# Variants of an antibody Fv against a bacterial glutaredoxin

The target was glutaredoxin from Enterobacterales: MQIFDKIKKQINNNHVILYMKGNPKNPQCGFSDRTVKIILFYKIKFTYIDVLKNPDIRKYLPKYANWPTFPQLWVNKELIGGYDILYTLHNNGQLKNILNFKNII

The starting Fv, with each chain numbered sequentially, was: VH: QVQLVQSGAEVKKPGASVKVSCKASGYNIIQHFLHWVRQAPGQGLEWMGWIIYADGDTNYAQKFQGRVTMTRDTSISTAYMELSRLRSDDTAVYYCARARSGLGGVRSGALDYWGQGTLVTVSS VL: DIQMTQSPSSLSASVGDRVTITCRASQSVRNALNWYQQKPGKAPKLLIYAASRLQSGVPSRFSGSGSGTDFTLTISSLQPEDFATYYCQQGLGITSTFGQGTKVEIK

Backbone model:
């Protein structure tokens, strides 16, 4: 499946990658907006993919991930989750370690 | 506690349609795919497709394209599978089943909770 | 599509026997291979997911191994409640496929 190879390559090549509706400067849904604002708080390098501009990824990433919704945060080739999981990890102090073991500086 | 409760058994004539329901409880339904799997008497399991509660997106096994329609009503946590133009070889037990989520990097597509099954009998 | 072939189609065994069932995929499914037990008149029950991970509440006499195309389910010491039909299932990607099943019967 060519699209799954594309998704796998994106996840493998980008230590922190956020799949979202819109982009960090102009999020296009409330969950994407809130999620990217949490990530920006940590001031780390990350890649984003706007799934509204990438309809193949919007259609097939949920199936690749066994996770049906957006946004999706992937770190070190693992799905971390969407907004509600990131919010919980942020508030309990665990998200920094997940995002930043390589990116502390 | 995760539960999937299906509608009762049905008897249909060839050419008719059947719509089986599956009511979910005890988990966050928008975080999981819901699958439909059938089993003809004395036969193995046959995957039919899946649906996403959040947006209603579906994927069907090629064998059922054009005859199966999967829908949902998220407000009552219920999914539906409708099979049209029934034939005698559509006689089977129809199951709904929840897929595990992909959290923690375990993306095996395992079906961890199943409904009790709905027998659909197609006979003249 | 990915075909899943189980071996054997049936077997006879006694209580206490070690039972091994194999599943072969027509192409690599990595570790996205799951095992189910089904008794007559009941829904399937997940035993093993992701090739080797034991589902909660499943006895430790069940184990799974393999990756890619060749997978094995092992029951280390067969119990009376283990006489059932066993299915493998691949869950990689957009579709899913079940093996044809292996019936484990009393010898």
């Amino acid at each position: 499946m060519q699209i799954f190879d594309k998704i796998k390559k994106q996840i493998n090549n980008n230590h922190v990658i956020l799949y979202m509706k819109g982009n960090p400067k102009n999020p296009q849904c409330g969950f994407s907006d809130r999620t990217v604002k949490i990530i920006l708080f940590y001031k780390i390098k990350f890649t984003y993919i706007d799934v509204l501009k990438n309809p193949d990824i919007r259609k097939y990433l949920p199936k690749y991930a066994n996770w049906p919704t957006f946004p999706q945060l992937w770190v070190n080739k693992e799905l971390i989750g969407g907004y509600d999981i990131l919010y919980t990890l942020h508030n309990n102090g665990q998200l920094k370690n997940i995002l930043n073991f390589k990116n502390i500086i | 506690q995760v539960q999937l409760v299906q509608s009762g058994a049905e008897v249909k004539k060839p050419g008719a349609s059947v719509k089986v329901s599956c009511k979910a409880s005890g988990y966050n339904i928008i975080q999981h795919f819901l699958h439909w799997v059938r089993q003809a008497p004395g036969q193995g399991l046959e995957w039919m497709g899946w649906i996403i509660y959040a947006d209603g997106d579906t994927n069907y096994a090629q064998k059922f394209q054009g005859r199966v329609t999967m829908t949902r009503d998220t407000s009552i946590s219920t999914a539906y599978m409708e099979l049209s133009r029934l034939r005698s070889d559509d006689t089977a037990v129809y199951y709904c089943a929840r897929a595990r989520s992909g959290l923690g990097g375990v993306r095996s597509g395992a079906l961890d909770y199943w409904g009790q099954g709905t027998l659909v009998t197609v006979s003249s | 599509d990915i075909q899943m072939t189980q071996s054997p189609s049936s077997l006879s065994a006694s209580v206490g026997d070690r039972v091994t069932i194999t599943c072969r995929a027509s192409q690599s499914v990595r570790n996205a291979l799951n095992w189910y037990q089904q008794k007559p008149g009941k829904a399937p029950k997940l035993l093993i997911y992701a090739a080797s991970r034991l589902q909660s509440g499943v006895p430790s006499r069940f184990s799974g191994s393999g990756s890619g195309t060749d997978f094995t389910l092992t029951i280390s010491s067969l119990q009376p409640e283990d006489f059932a039909t066993y299915y493998c299932q691949q869950g990689l990607g957009i579709t899913s496929t079940f093996g044809q099943g292996t019936k484990v019967e009393i010898k």

All structures and binding outcomes described here were computed predictions, with no experimental measurements behind them.

Trial 1. The swap VH Q31L replaced a CDR-H1 glutamine that lay against target W67 and hydrogen-bonded to target D84. The variant scored level with the starting design, which remained the incumbent. Leucine kept the W67 contact but could not make the hydrogen bond. Either that bond was worth little, or a more hydrophobic surface against the tryptophan made up for it.

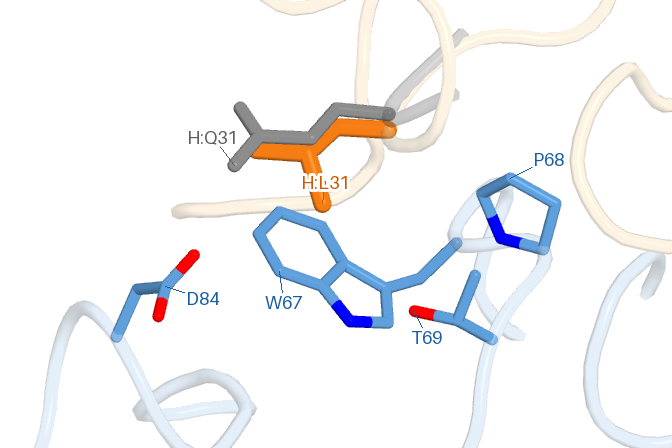
VH Q31L is shown with the old side chain in gray, the new one in orange, and target W67, P68, T69 and D84 in blue. The close-ups each come from a single predicted structure, whose polar contacts are dashed; a bond that most other predictions lack is treated as absent in the text.

Trial 2. VH Q31H changed the same glutamine beside target W67 and D84. This variant was predicted to bind more tightly and became the incumbent. Histidine preserved both the W67 contact and the hydrogen bond to D84, and it also reached target I85. Its flat ring with polar nitrogens probably suited a patch where hydrophobic side chains adjoin a carboxylate.

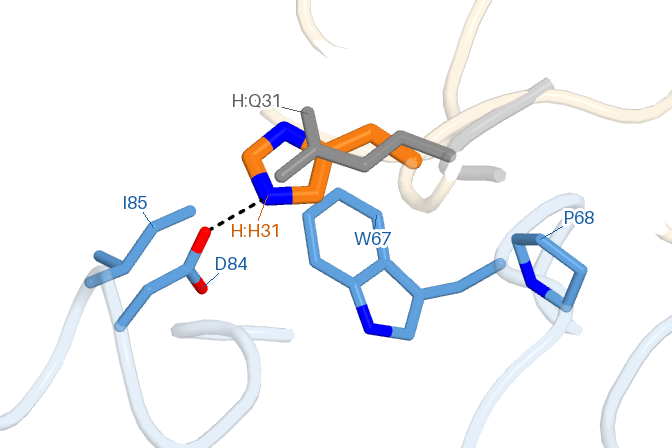
VH Q31H is shown with target W67, P68, D84 and I85.

Trial 3. In CDR-H3, VH R107Y replaced an arginine that rested against target Y64, A65 and W74 and hydrogen-bonded to the Y64 backbone. The variant scored far below the incumbent. Its modelled pose was too uncertain for contacts to be read, but a rigid ring may have been unable to reproduce arginine's flexible reach and hydrogen-bonding tip.

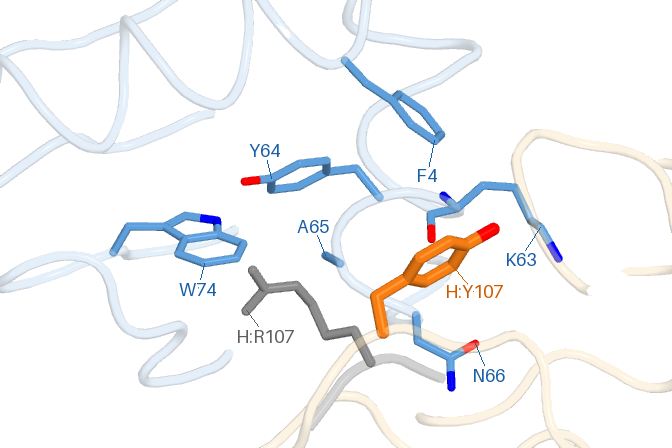
VH R107Y is shown with target residues including Y64, A65 and W74.

Trial 4. VH L103V was paired with VL G93N. The CDR-H3 leucine had touched target W67, L79 and I85, while the CDR-L3 glycine had made a backbone hydrogen bond to target K63. Together the swaps were predicted to destabilize the complex greatly. Valine no longer reached I85, and asparagine only grazed target F4 and K63, although VH G104 gained a backbone hydrogen bond with target L79. Either the shorter hydrophobic side chain or the loss of glycine's backbone freedom could have been responsible.

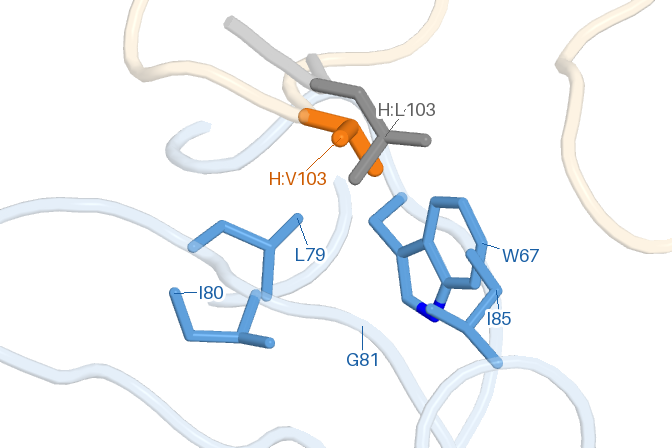
VH L103V is shown with target W67, L79, I80, G81 and I85.

Trial 5. VH S101G removed the side chain of a CDR-H3 serine that sat against target W67. The result scored far below the incumbent, and the Fv could not be placed reliably on the target. Glycine may have both given up the contact and made the loop too flexible, though there was no dependable structure to check this against.

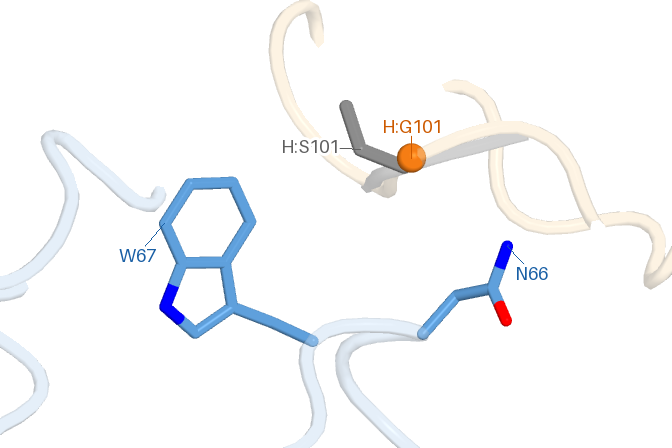
VH S101G is shown with target N66 and W67.

Trial 6. VH S101Q put a longer polar side chain in place of that serine next to target W67. Predicted binding was much weaker, and the incumbent stayed. Again no trustworthy pose emerged. One plausible reading was that glutamine was too long for the space between the loop and the target.

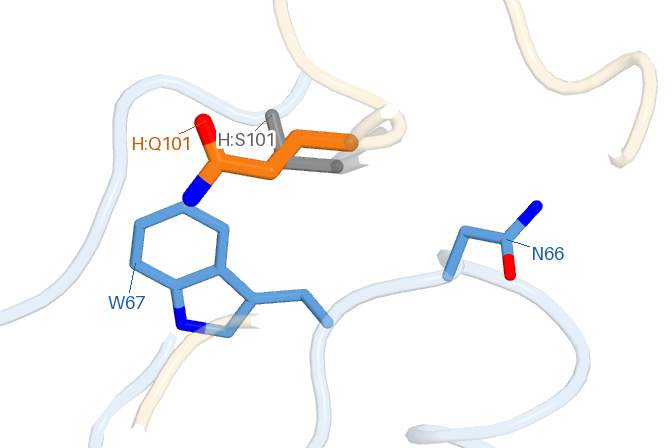
VH S101Q is shown with target N66 and W67.

Trial 7. VH D55E in CDR-H2 came together with VL S96D in CDR-L3, at positions where neither original residue had held a steady contact with the target. The pair scored far above the incumbent, and both swaps were carried forward. VH E55 formed salt bridges with target K21 and R58, and VL D96 formed one with target K63. VH S108 also gained a backbone hydrogen bond to target N66, while VH W50 lost its contact with K63. Glutamate's extra methylene probably brought an existing charge within reach of basic residues, and the aspartate supplied a new charge, but the trial could not apportion the gain.

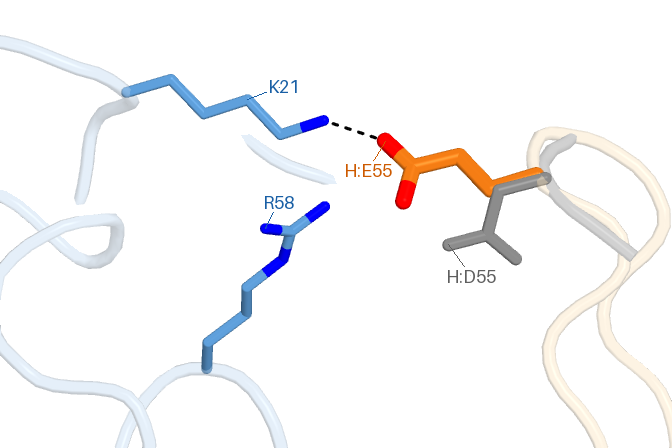
VH D55E is shown with target K21 and R58.

Trial 8. VH E55Q exchanged the glutamate that bridged to target K21 and R58 for its neutral amide. The swap was predicted to destabilize the complex and was not kept. The salt bridges gave way to a hydrogen bond with the backbone of target P68. Elsewhere, VH S108 lost its bond to target N66, VH W50 regained target K63, and VH R107 added a hydrogen bond to target Y64. Since glutamine and glutamate are nearly the same size, the charge itself appeared to matter.

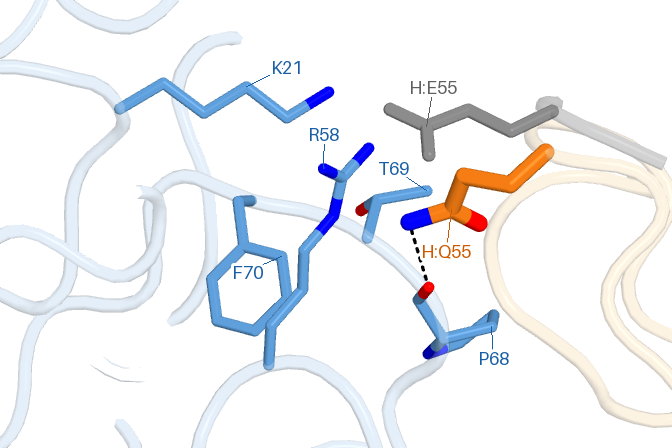
VH E55Q is shown with target K21, R58, P68, T69 and F70.

Trial 9. VH L103Y introduced an aromatic ring where leucine had nestled among target W67, L79 and I85. It scored below the incumbent. Tyrosine kept W67 and I85 but traded L79 for target I80, and VH S101 lost its contact with W67. The ring probably sat differently on this hydrophobic patch and disturbed the neighboring loop without enough in return.

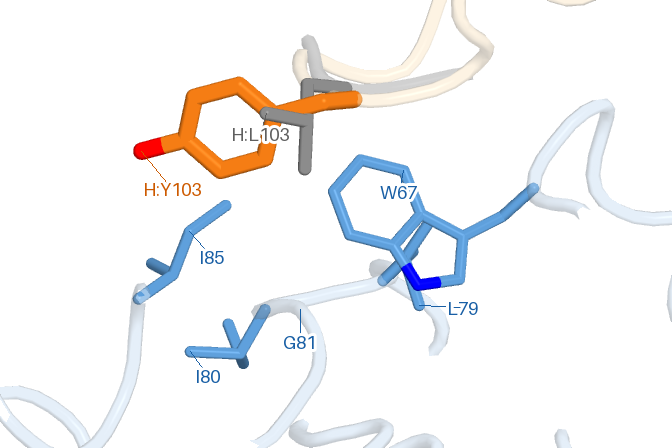
VH L103Y is shown with target W67, L79, I80, G81 and I85.

Trial 10. VH N28S shortened a CDR-H1 asparagine that only brushed target D84. The variant was predicted to bind more weakly than the incumbent. Serine made no lasting target contact, VH L103 lost target I85, and VH R107 lost target W74. So faint an original contact did not readily explain the result, and an indirect effect on how the loops were seated was possible.

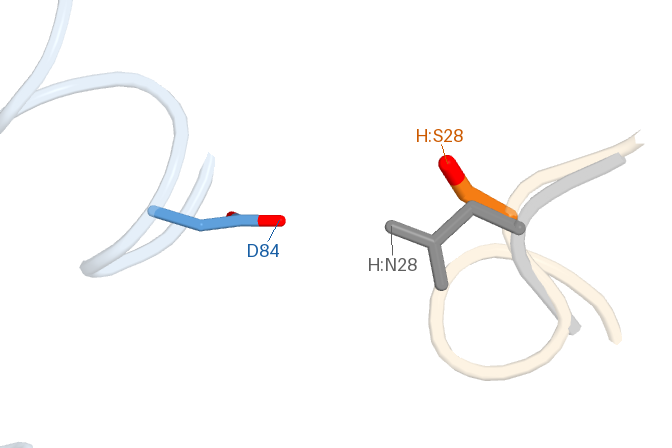
VH N28S is shown with target D84.

Trial 11. In CDR-H2, VH I52T replaced an isoleucine that leaned on target P68. This swap was predicted to stabilize the complex, and the variant became the incumbent. Threonine still touched P68, while VH D57 gained a salt bridge with target R58 and VH R107 gained a hydrogen bond to target Y64. A smaller side chain, still beta-branched, may have let the surrounding polar groups settle into better positions.

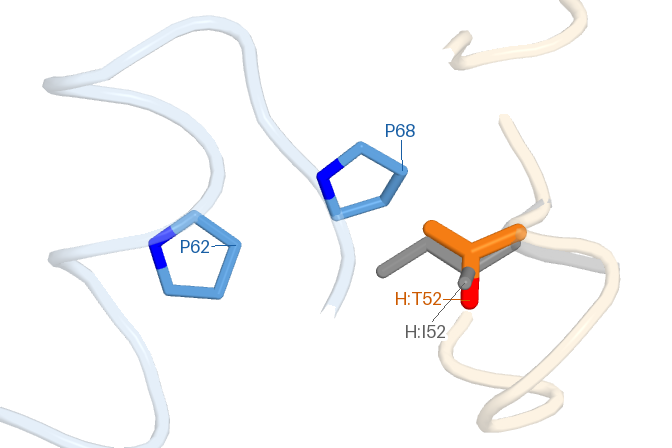
VH I52T is shown with target P62 and P68.

Trial 12. VH L103W put tryptophan in place of the leucine contacting target W67, L79 and I85. Predicted binding was essentially unchanged, so leucine was retained. Tryptophan touched W67 and I85 and hydrogen-bonded to the backbone of target I80, but it lost L79. VH S101 also came off W67, and VH R107 lost its added bond to target Y64. The bond to I80, which tyrosine had not made, may have offset these losses, so bulk alone did not seem to be an obstacle here.

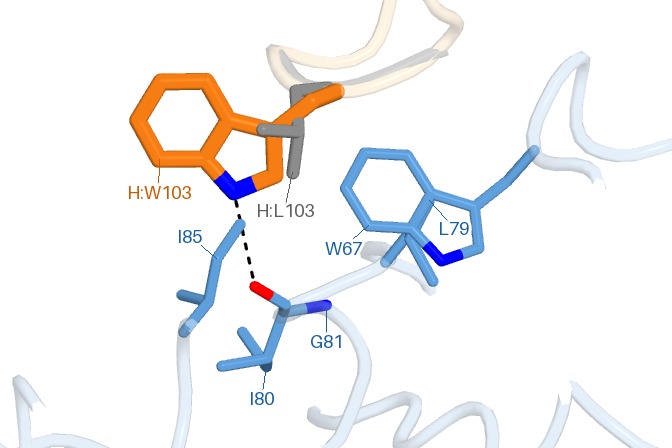
VH L103W is shown with target W67, L79, I80, G81 and I85.

Trial 13. VH H31D placed an acid where histidine had touched target W67 and I85 and hydrogen-bonded to target D84. The variant scored below the incumbent. Only the W67 contact survived. Aspartate was probably too small to reach I85, and its negative charge would be expected to repel D84.

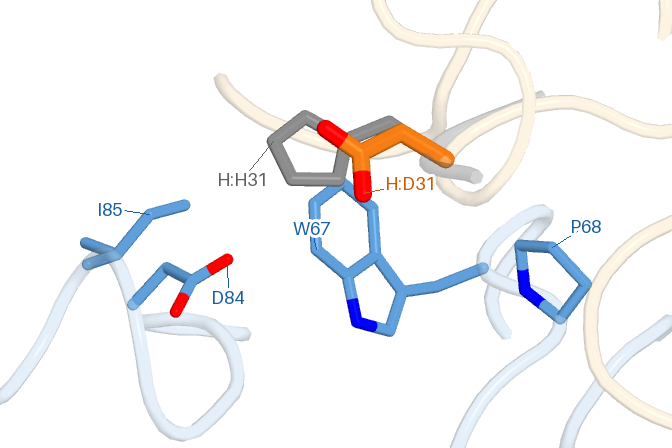
VH H31D is shown with target W67, P68, D84 and I85.

Trial 14. VH T52D replaced the threonine lying against target P68. The complex was predicted to be strongly destabilized relative to the incumbent. Aspartate still touched P68, and VH G102 gained a backbone hydrogen bond with target A65, but VH G109 lost its backbone bond to target N66 and VL I94 lost contact with target K59. The likely cost was stripping water from a carboxylate beside a nonpolar proline ring, which offered it no partner.

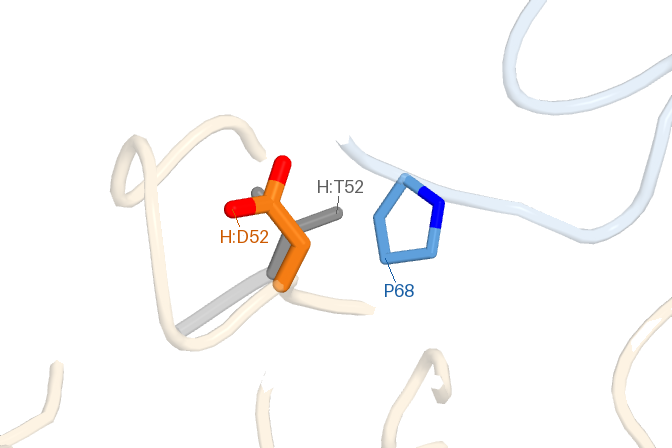
VH T52D is shown with target P68.

Trial 15. VH F33L changed a CDR-H1 phenylalanine that spanned target P62, K63, N66 and P68. Predicted binding was weaker, and phenylalanine stayed. Leucine kept those neighbors and added target W67, while VH G102 bonded to the backbone of target A65 and VL I94 shifted from target K59 to F4. However, VH G109 lost its bond to N66, and VL R30 lost a salt bridge with target D5. The broad aromatic face probably fitted this surface better, even though leucine touched more residues.

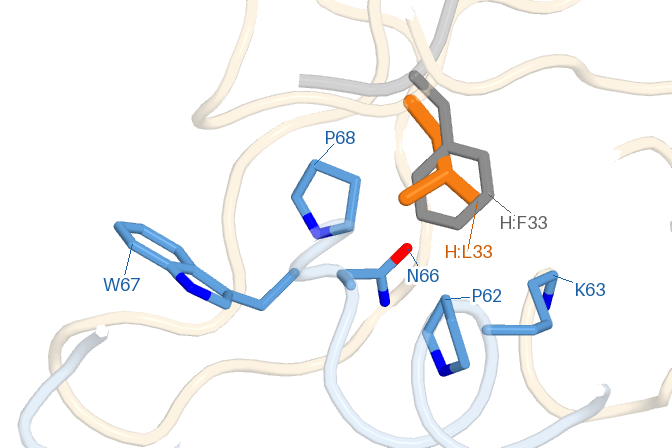
VH F33L is shown with target P62, K63, N66, W67 and P68.

Trial 16. VH S101N substituted asparagine for the serine against target W67. It scored on a par with the incumbent, which was kept. Asparagine maintained the W67 contact. Set beside the glycine and glutamine results, obtained on an earlier incumbent, this suggested that the position needed a side chain but had room only for a short one.

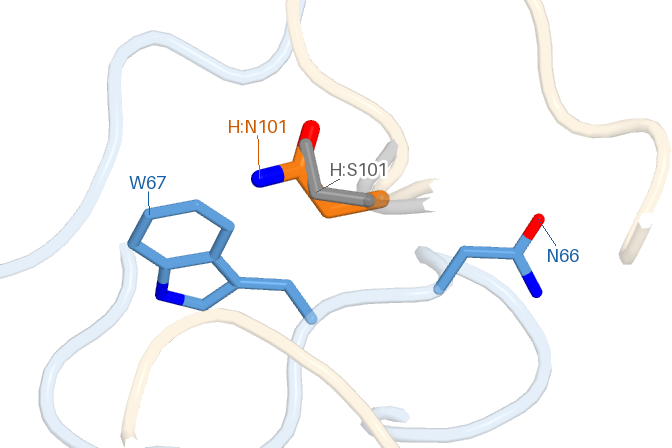
VH S101N is shown with target N66 and W67.

Trial 17. VH H31N was combined with VH L103T. Both original residues had touched target W67 and I85, with histidine also bonding to target D84 and leucine also contacting target L79. The pair scored below the incumbent. Both new residues lost I85 while keeping their other partners. VH G102 gained a backbone bond with target A65, but VH D57, VH G109 and VL I94 lost their interactions with target R58, N66 and K59, respectively. Uncovering I85 was a plausible cause, though neither swap could be blamed alone.

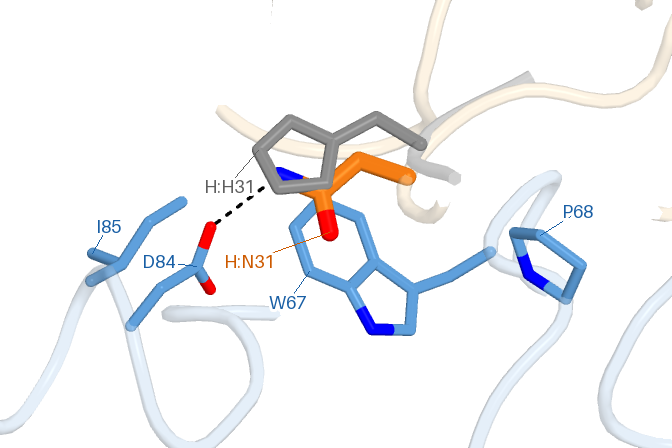
VH H31N is shown with target W67, P68, D84 and I85.

The best design in the series was the incumbent from trial 11, carrying VH Q31H, VH I52T, VH D55E and VL S96D. It scored far above the starting design, and its interface was modelled with confidence.

Its sequence was: VH: QVQLVQSGAEVKKPGASVKVSCKASGYNIIHHFLHWVRQAPGQGLEWMGWITYAEGDTNYAQKFQGRVTMTRDTSISTAYMELSRLRSDDTAVYYCARARSGLGGVRSGALDYWGQGTLVTVSS VL: DIQMTQSPSSLSASVGDRVTITCRASQSVRNALNWYQQKPGKAPKLLIYAASRLQSGVPSRFSGSGSGTDFTLTISSLQPEDFATYYCQQGLGITDTFGQGTKVEIK

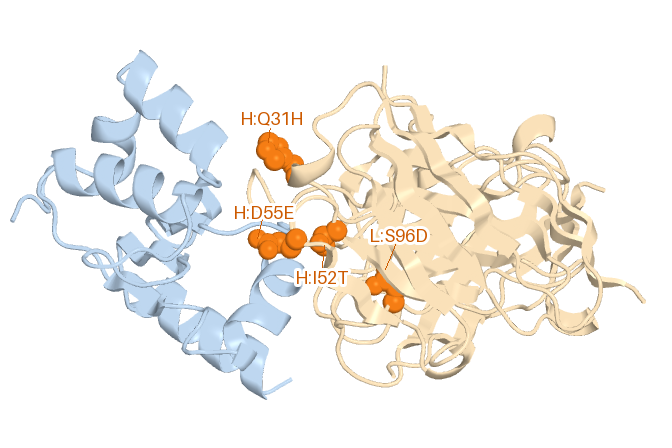
The whole final complex is shown with the target in pale blue, the Fv in pale orange, and side chains that differ from the start as orange spheres.

Overall, the predictions favored a binder that covered the target's hydrophobic patch at W67, L79 and I85 and met its basic residues with acids. On the patch, they favored histidine at VH 31, which also bonded to target D84, and leucine at VH 103, where tryptophan did about as well. They called for a short polar residue, serine or asparagine, at VH 101. Along target P62 to P68, the preferred side chains were phenylalanine at VH 33, the small neutral threonine at VH 52 and arginine at VH 107, with the CDR-H3 backbone bonding to target N66. Glutamate at VH 55 paired with target K21 and R58, and aspartate at VL 96 paired with target K63, although the aspartate was never tested alone.

The predictions argued against aspartate at VH 31 or VH 52, a neutral amide at VH 55, glycine or glutamine at VH 101, and tyrosine at VH 103 or VH 107. They also disfavored trimming VH F33 to leucine or VH N28 to serine. Smaller residues at VH 103 and asparagine at VH 31 or VL 93 were suspect, but only on the evidence of paired swaps.